The chemical problem on this CENP-V/GFA domain-containing protein from Gammaproteobacteria is how to grip a strand whose backbone offers hydrogen bonds, whose side chains are largely hydrophobic, and whose flanking loop and helix carry arginines. The binder is a nanobody. All structures and binding effects described here are computed predictions, and none is an experimental finding.

Target sequence: MIKGSCHCKSIQFVIDEASLDVRRCYCETCRKLSGADYSVVALVSRSQFAMVGKRQKLSQYISKPGKTQHTCFAPIFVEVESQPDLCRVRLGLLDNRPSVNVSGHMWVSEMPSWCKIEDELPIYTHDYPGR

Starting nanobody: QVQLVESGGGLVQAGGSLRLSCAASGRTSSIRGLGWFRQAPGKEREFVAVVSWKLDLPDYAHSVKGRFTISRDNAKNTVYLQMNSLKPEDTAVYYCAVTSGIYLYDEYDYWGQGTQVTVSS

Numbering runs sequentially along each chain, without an antibody scheme. At the start, the binder's CDR3 loop pairs its backbone with target M51, while CDR2 covers the neighboring surface around target V14 and V52. Replacements are always in the binder, and each variant is built on and compared with the incumbent, the best design up to that point.

The first variant, Y105I, changes a CDR3 tyrosine that rests on target V52. Predicted binding is about the same, so the starting design stays. The isoleucine touches target V52 and G53, which suggests that an aliphatic side chain can do what the ring does here.

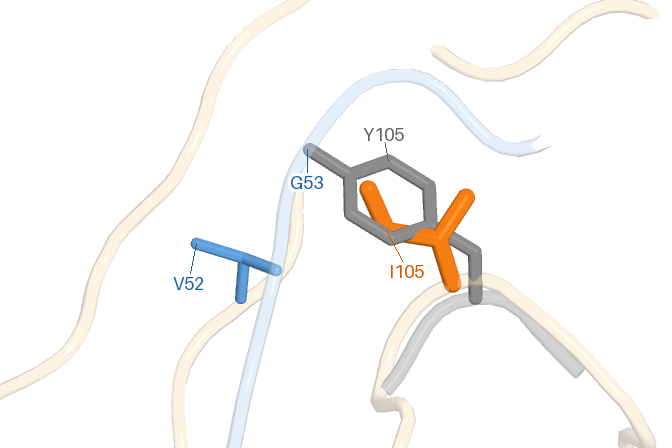
Y105I beside target V52 and G53, with the old side chain gray, the new one orange and target residues blue. In every panel, a dashed line is a polar contact in that particular model; the text follows the consensus of the predictions, so the two can differ.

L55F enlarges a CDR2 leucine lying against target M1, V14, D16, Q48 and F49. It is predicted to leave binding essentially unchanged and is not kept. The phenylalanine covers much the same patch, trading target F49 for A50, so either hydrophobic shape seems to serve.

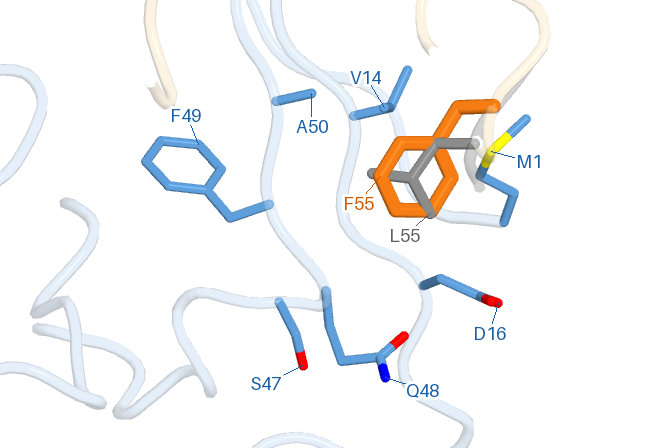
L55F among target M1, V14, D16, S47, Q48, F49 and A50.

Next door, D56L replaces an aspartate that only grazes target M1 and V14. No appreciable change in binding is predicted, and the aspartate stays. The leucine merely brushes target M1, probably burying too little surface to matter.

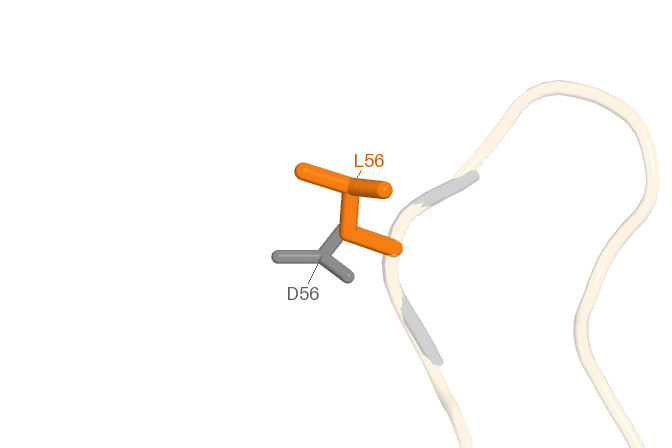
D56L, with no target residue close enough to be drawn.

R32N and Y105Q come together. The CDR1 arginine touches target S47 and sits near the like charge of target R46, while the tyrosine lies on target V52. The pair is predicted to boost binding and becomes the incumbent. Both new side chains make only glancing contact, but the backbone of binder S100 now hydrogen-bonds to target R46, and binder I102 reaches target C87 while leaving A50. Relief of charge repulsion is a plausible reason, though neither replacement can be credited alone.

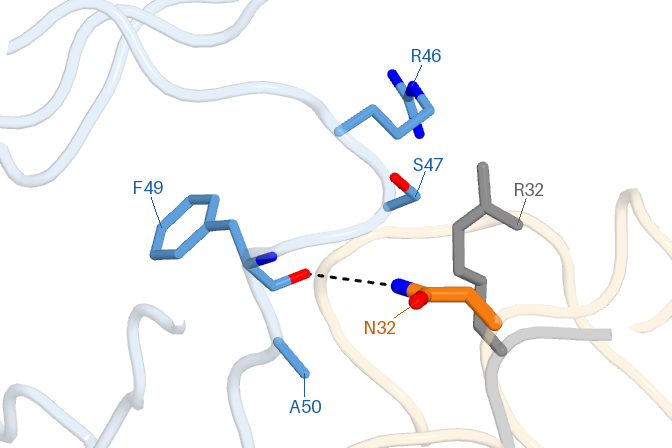
R32N near target R46, S47, F49 and A50.

N32I then changes the new asparagine, which skims target R46, S47, F49 and A50. This variant is predicted to diminish binding and is set aside. The isoleucine settles against target R46, yet a small polar residue may suit that charged edge better than a branched hydrocarbon.

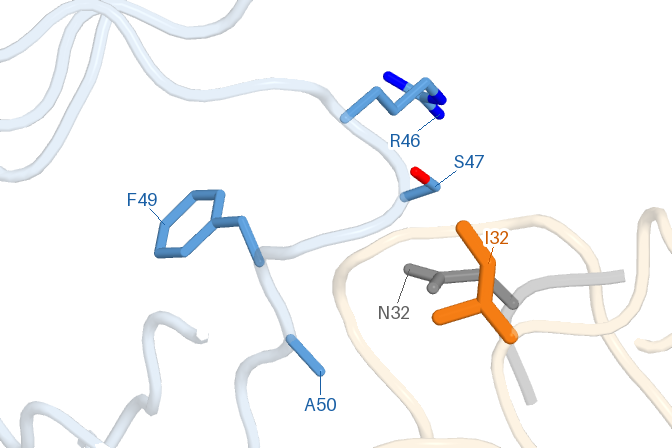
N32I near target R46, S47, F49 and A50.

In CDR3, D106Y replaces the aspartate that forms a salt bridge with target R55. Predicted binding is sharply diminished, and the incumbent stands. The tyrosine lies against the arginine but cannot balance its charge, and binder S100 loses its bond to target R46. Ring contact appears to be a poor substitute for the ion pair.

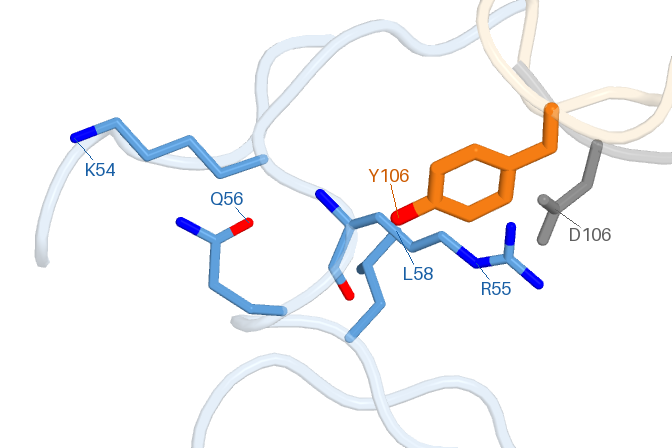
D106Y beside target K54, R55, Q56 and L58.

G101N adds a side chain to a CDR3 glycine that lightly touches target R46. It is predicted to diminish binding greatly and is dropped. The asparagine finds no lasting partner, and the bond from binder S100 to target R46 disappears. The loop may need a backbone conformation that glycine adopts more easily than other residues.

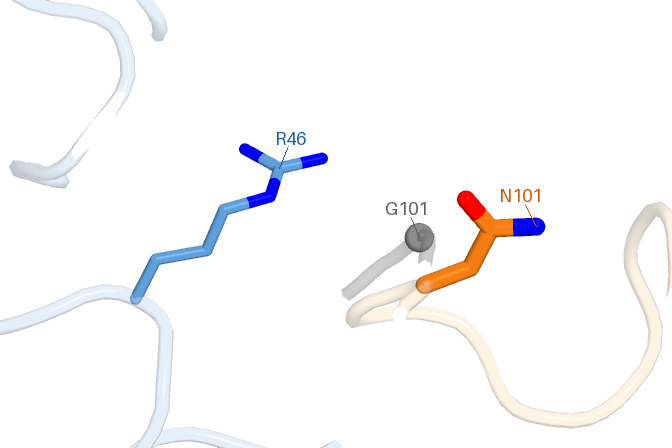
G101N near target R46.

P58S changes a CDR2 proline that has no persistent contact with the target. A boost in binding is predicted, and this variant takes over as incumbent. The serine only grazes target V52, while binder I102 regains target A50 and binder Q105 hydrogen-bonds to the backbone of target G53. The effect is probably indirect, perhaps from freeing the backbone of proline's ring.

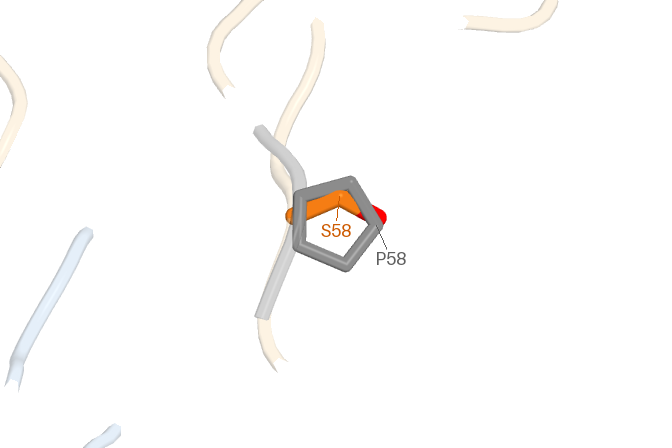
P58S, with no target residue near enough to be shown.

L55K puts a charge in place of the leucine that now covers target M1, V14, D16, Q48, F49 and A50. The replacement is predicted to diminish binding, so leucine remains. The lysine keeps those contacts and hydrogen-bonds to the backbone of target S47, and binder D56 gains a salt bridge with target K3. These additions may not repay the cost of taking a charge out of water onto a largely hydrophobic patch.

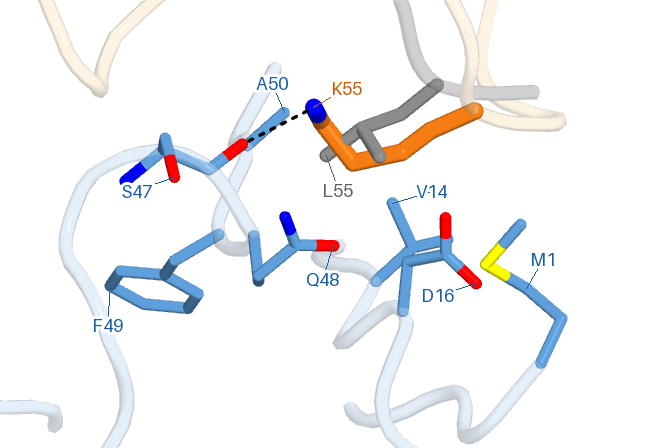
L55K among target M1, V14, D16, S47, Q48, F49 and A50.

D56T revisits the aspartate at the fringe of target M1 and V14. Predicted binding holds about level, and the incumbent is retained. The threonine is just as loosely engaged, and together with the leucine result this suggests a permissive position.

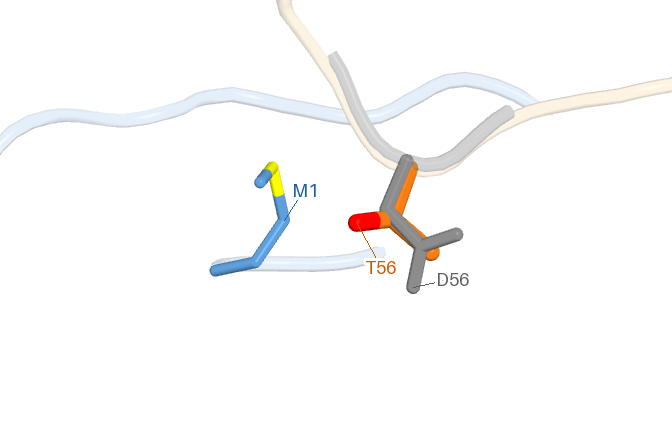
D56T near target M1.

D59Y replaces a CDR2 aspartate that leans on target V52. It is predicted to boost binding and gives the new incumbent. The tyrosine spans target V52 and G53, although binder I102 again leaves target A50. A ring likely suits a valine and an exposed glycine better than a carboxylate, which prefers to stay hydrated.

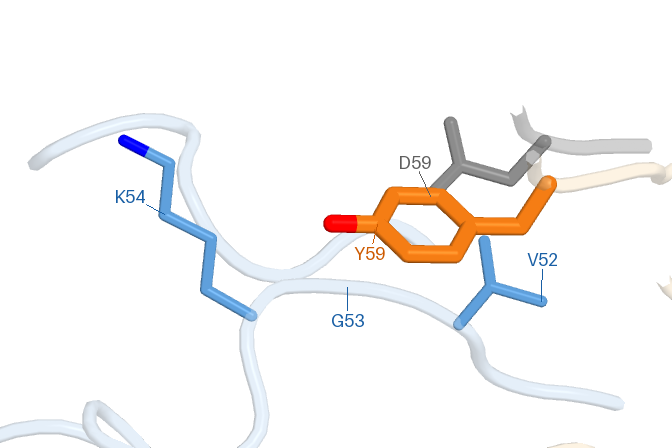
D59Y beside target V52, G53 and K54.

Q105W changes the glutamine that hydrogen-bonds to the backbone of target G53 and, through its own backbone, to target R55. Binding is predicted to be greatly diminished, and glutamine stays. The tryptophan loses those bonds and spreads over target M51, V52, G53, R55 and L58, the surface that binder Y103 uses. That tyrosine gives up target V52 and its bond to G53, picking up target H70 and F77. Since tyrosine and isoleucine fit position 105 earlier, the larger indole probably crowds its neighbor out of place.

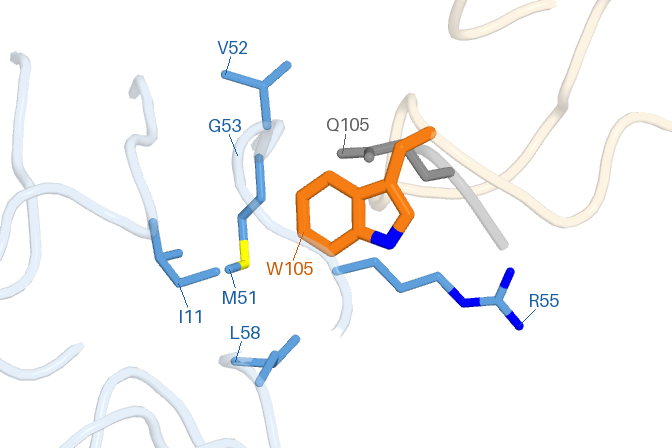
Q105W among target I11, M51, V52, G53, R55 and L58.

Y103F removes the hydroxyl from the CDR3 tyrosine that sits among target M51, V52, G53, R55 and L58 and hydrogen-bonds to the backbone of G53 and R55. The prediction is for little change in binding, so tyrosine is kept. The phenylalanine fills the same site without the hydrogen bonds, implying that the ring does most of the work.

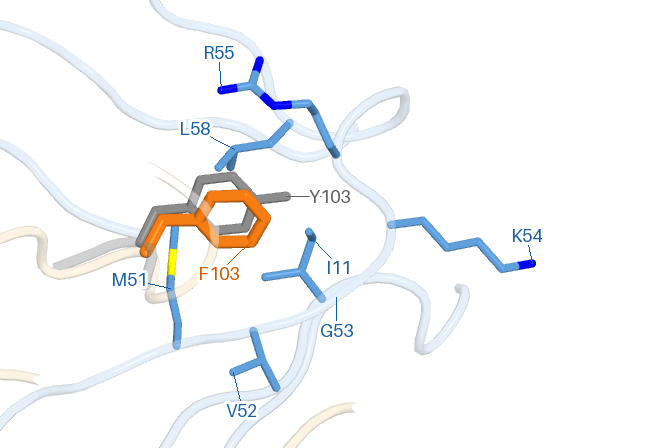
Y103F among target I11, M51, V52, G53, K54, R55 and L58.

Y103L puts an aliphatic side chain in place of that ring between target M51 and R55. This is predicted to diminish binding and is not adopted. The leucine holds target M51, V52, R55 and L58 but misses G53, and the backbone bonds from binder S100 and Q105 to the target's arginines are lost. It may fill the site too incompletely to steady the loop.

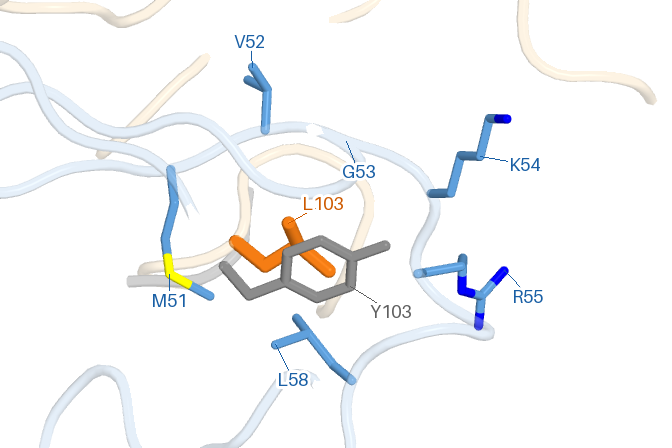
Y103L among target M51, V52, G53, K54, R55 and L58.

Y103N swaps the same tyrosine, with its reach from target M51 to L58, for a small amide. Predicted binding is severely diminished, leaving the incumbent in place. The asparagine touches just target M51 and G53, and binder Y59, S100 and L104 all lose contacts. It still bonds to the backbone of target G53, which apparently cannot make up for the missing hydrophobic bulk.

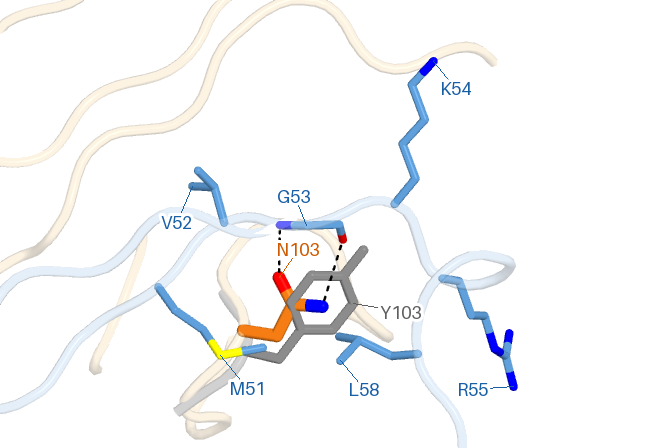
Y103N among target M51, V52, G53, K54, R55 and L58.

Y59S and Y103V together replace the tyrosine covering target V52 and G53 and the one lodged between target M51 and R55. The combination is predicted to diminish binding greatly and is discarded. The serine retains only target V52 and the valine only target M51, while binder S100 and Q105 lose their backbone bonds. Lost coverage is the likely cause, but the share due to each replacement is unknown.

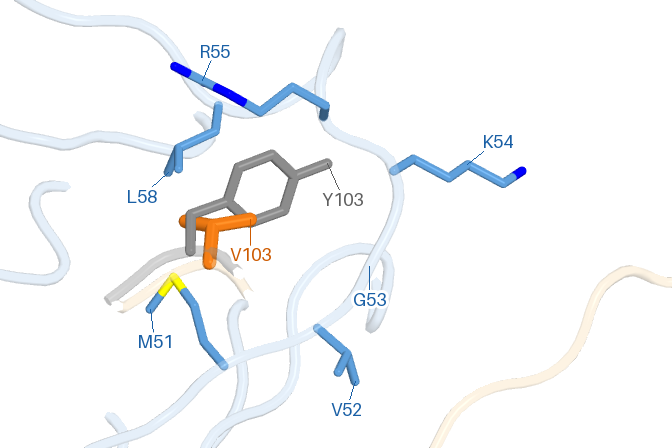
Y103V among target M51, V52, G53, K54, R55 and L58.

L104N alters the CDR3 leucine that contacts target A50 and V52 and pairs its backbone with target M51. Binding is predicted to be greatly diminished, and leucine stays. The variant has no reliably modelled placement on the target, so its contacts cannot be interpreted. One possibility is that the leucine shields the backbone pairing from water in a way an amide cannot.

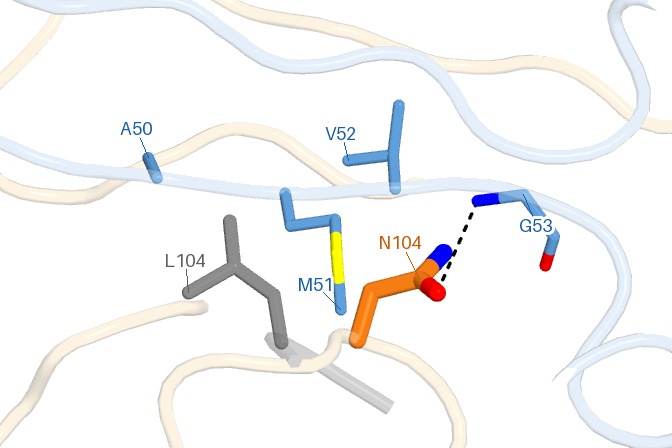
L104N near target A50, M51, V52 and G53.

Y103H offers a smaller, more polar ring in place of the tyrosine contacting target M51, V52, G53, R55 and L58. It is predicted to diminish binding steeply and is not carried forward. The histidine misses target G53 and the backbone hydrogen bonds, touching the same residues as leucine did. The contacts do not explain its larger loss, but polarity may, since the smaller replacements at this position are less costly when leucine supplies hydrophobic bulk.

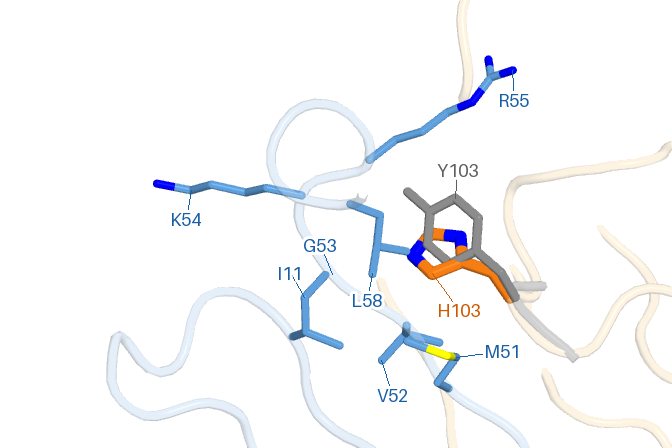
Y103H among target I11, M51, V52, G53, K54, R55 and L58.

The best design overall carries R32N, P58S, D59Y and Y105Q. It is predicted to bind far better than the starting nanobody, and its interface is modelled with confidence.

Final nanobody: QVQLVESGGGLVQAGGSLRLSCAASGRTSSINGLGWFRQAPGKEREFVAVVSWKLDLSYYAHSVKGRFTISRDNAKNTVYLQMNSLKPEDTAVYYCAVTSGIYLQDEYDYWGQGTQVTVSS

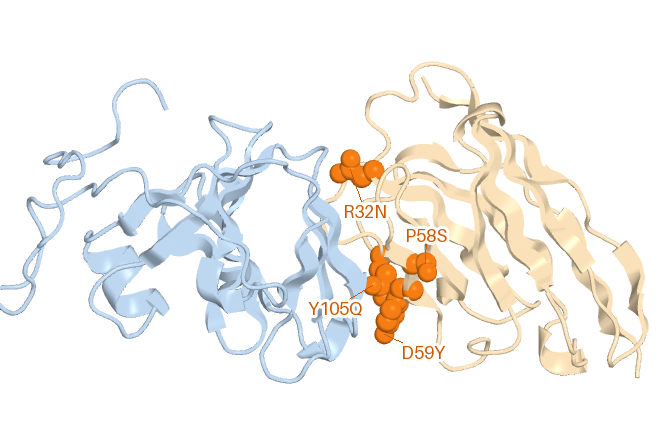
The final complex, with the target pale blue, the binder pale orange and side chains that differ from the start as orange spheres.

The predictions favor a binder that pairs its backbone with target M51 through I102 and L104 and surrounds that pairing with hydrophobic side chains. Binder position 103 wants tyrosine or phenylalanine against target M51, V52, G53, R55 and L58, and position 104 does far better with leucine than asparagine. In CDR2, the favored residues are leucine or phenylalanine at 55, serine over proline at 58, and tyrosine at 59 across target V52 and G53. Binder L57 also covers the strand, though neither it nor I102 is varied here, and position 56 tolerates change.

At the charged edges, the predictions favor binder D106 opposite target R55, glycine at 101 beside the backbone bond from S100 to target R46, and the combination of asparagine at 32 with glutamine at 105. They argue against lysine at 55, isoleucine at 32, tryptophan at 105, small or polar residues at 103, and trading the salt bridge at 106 for a ring.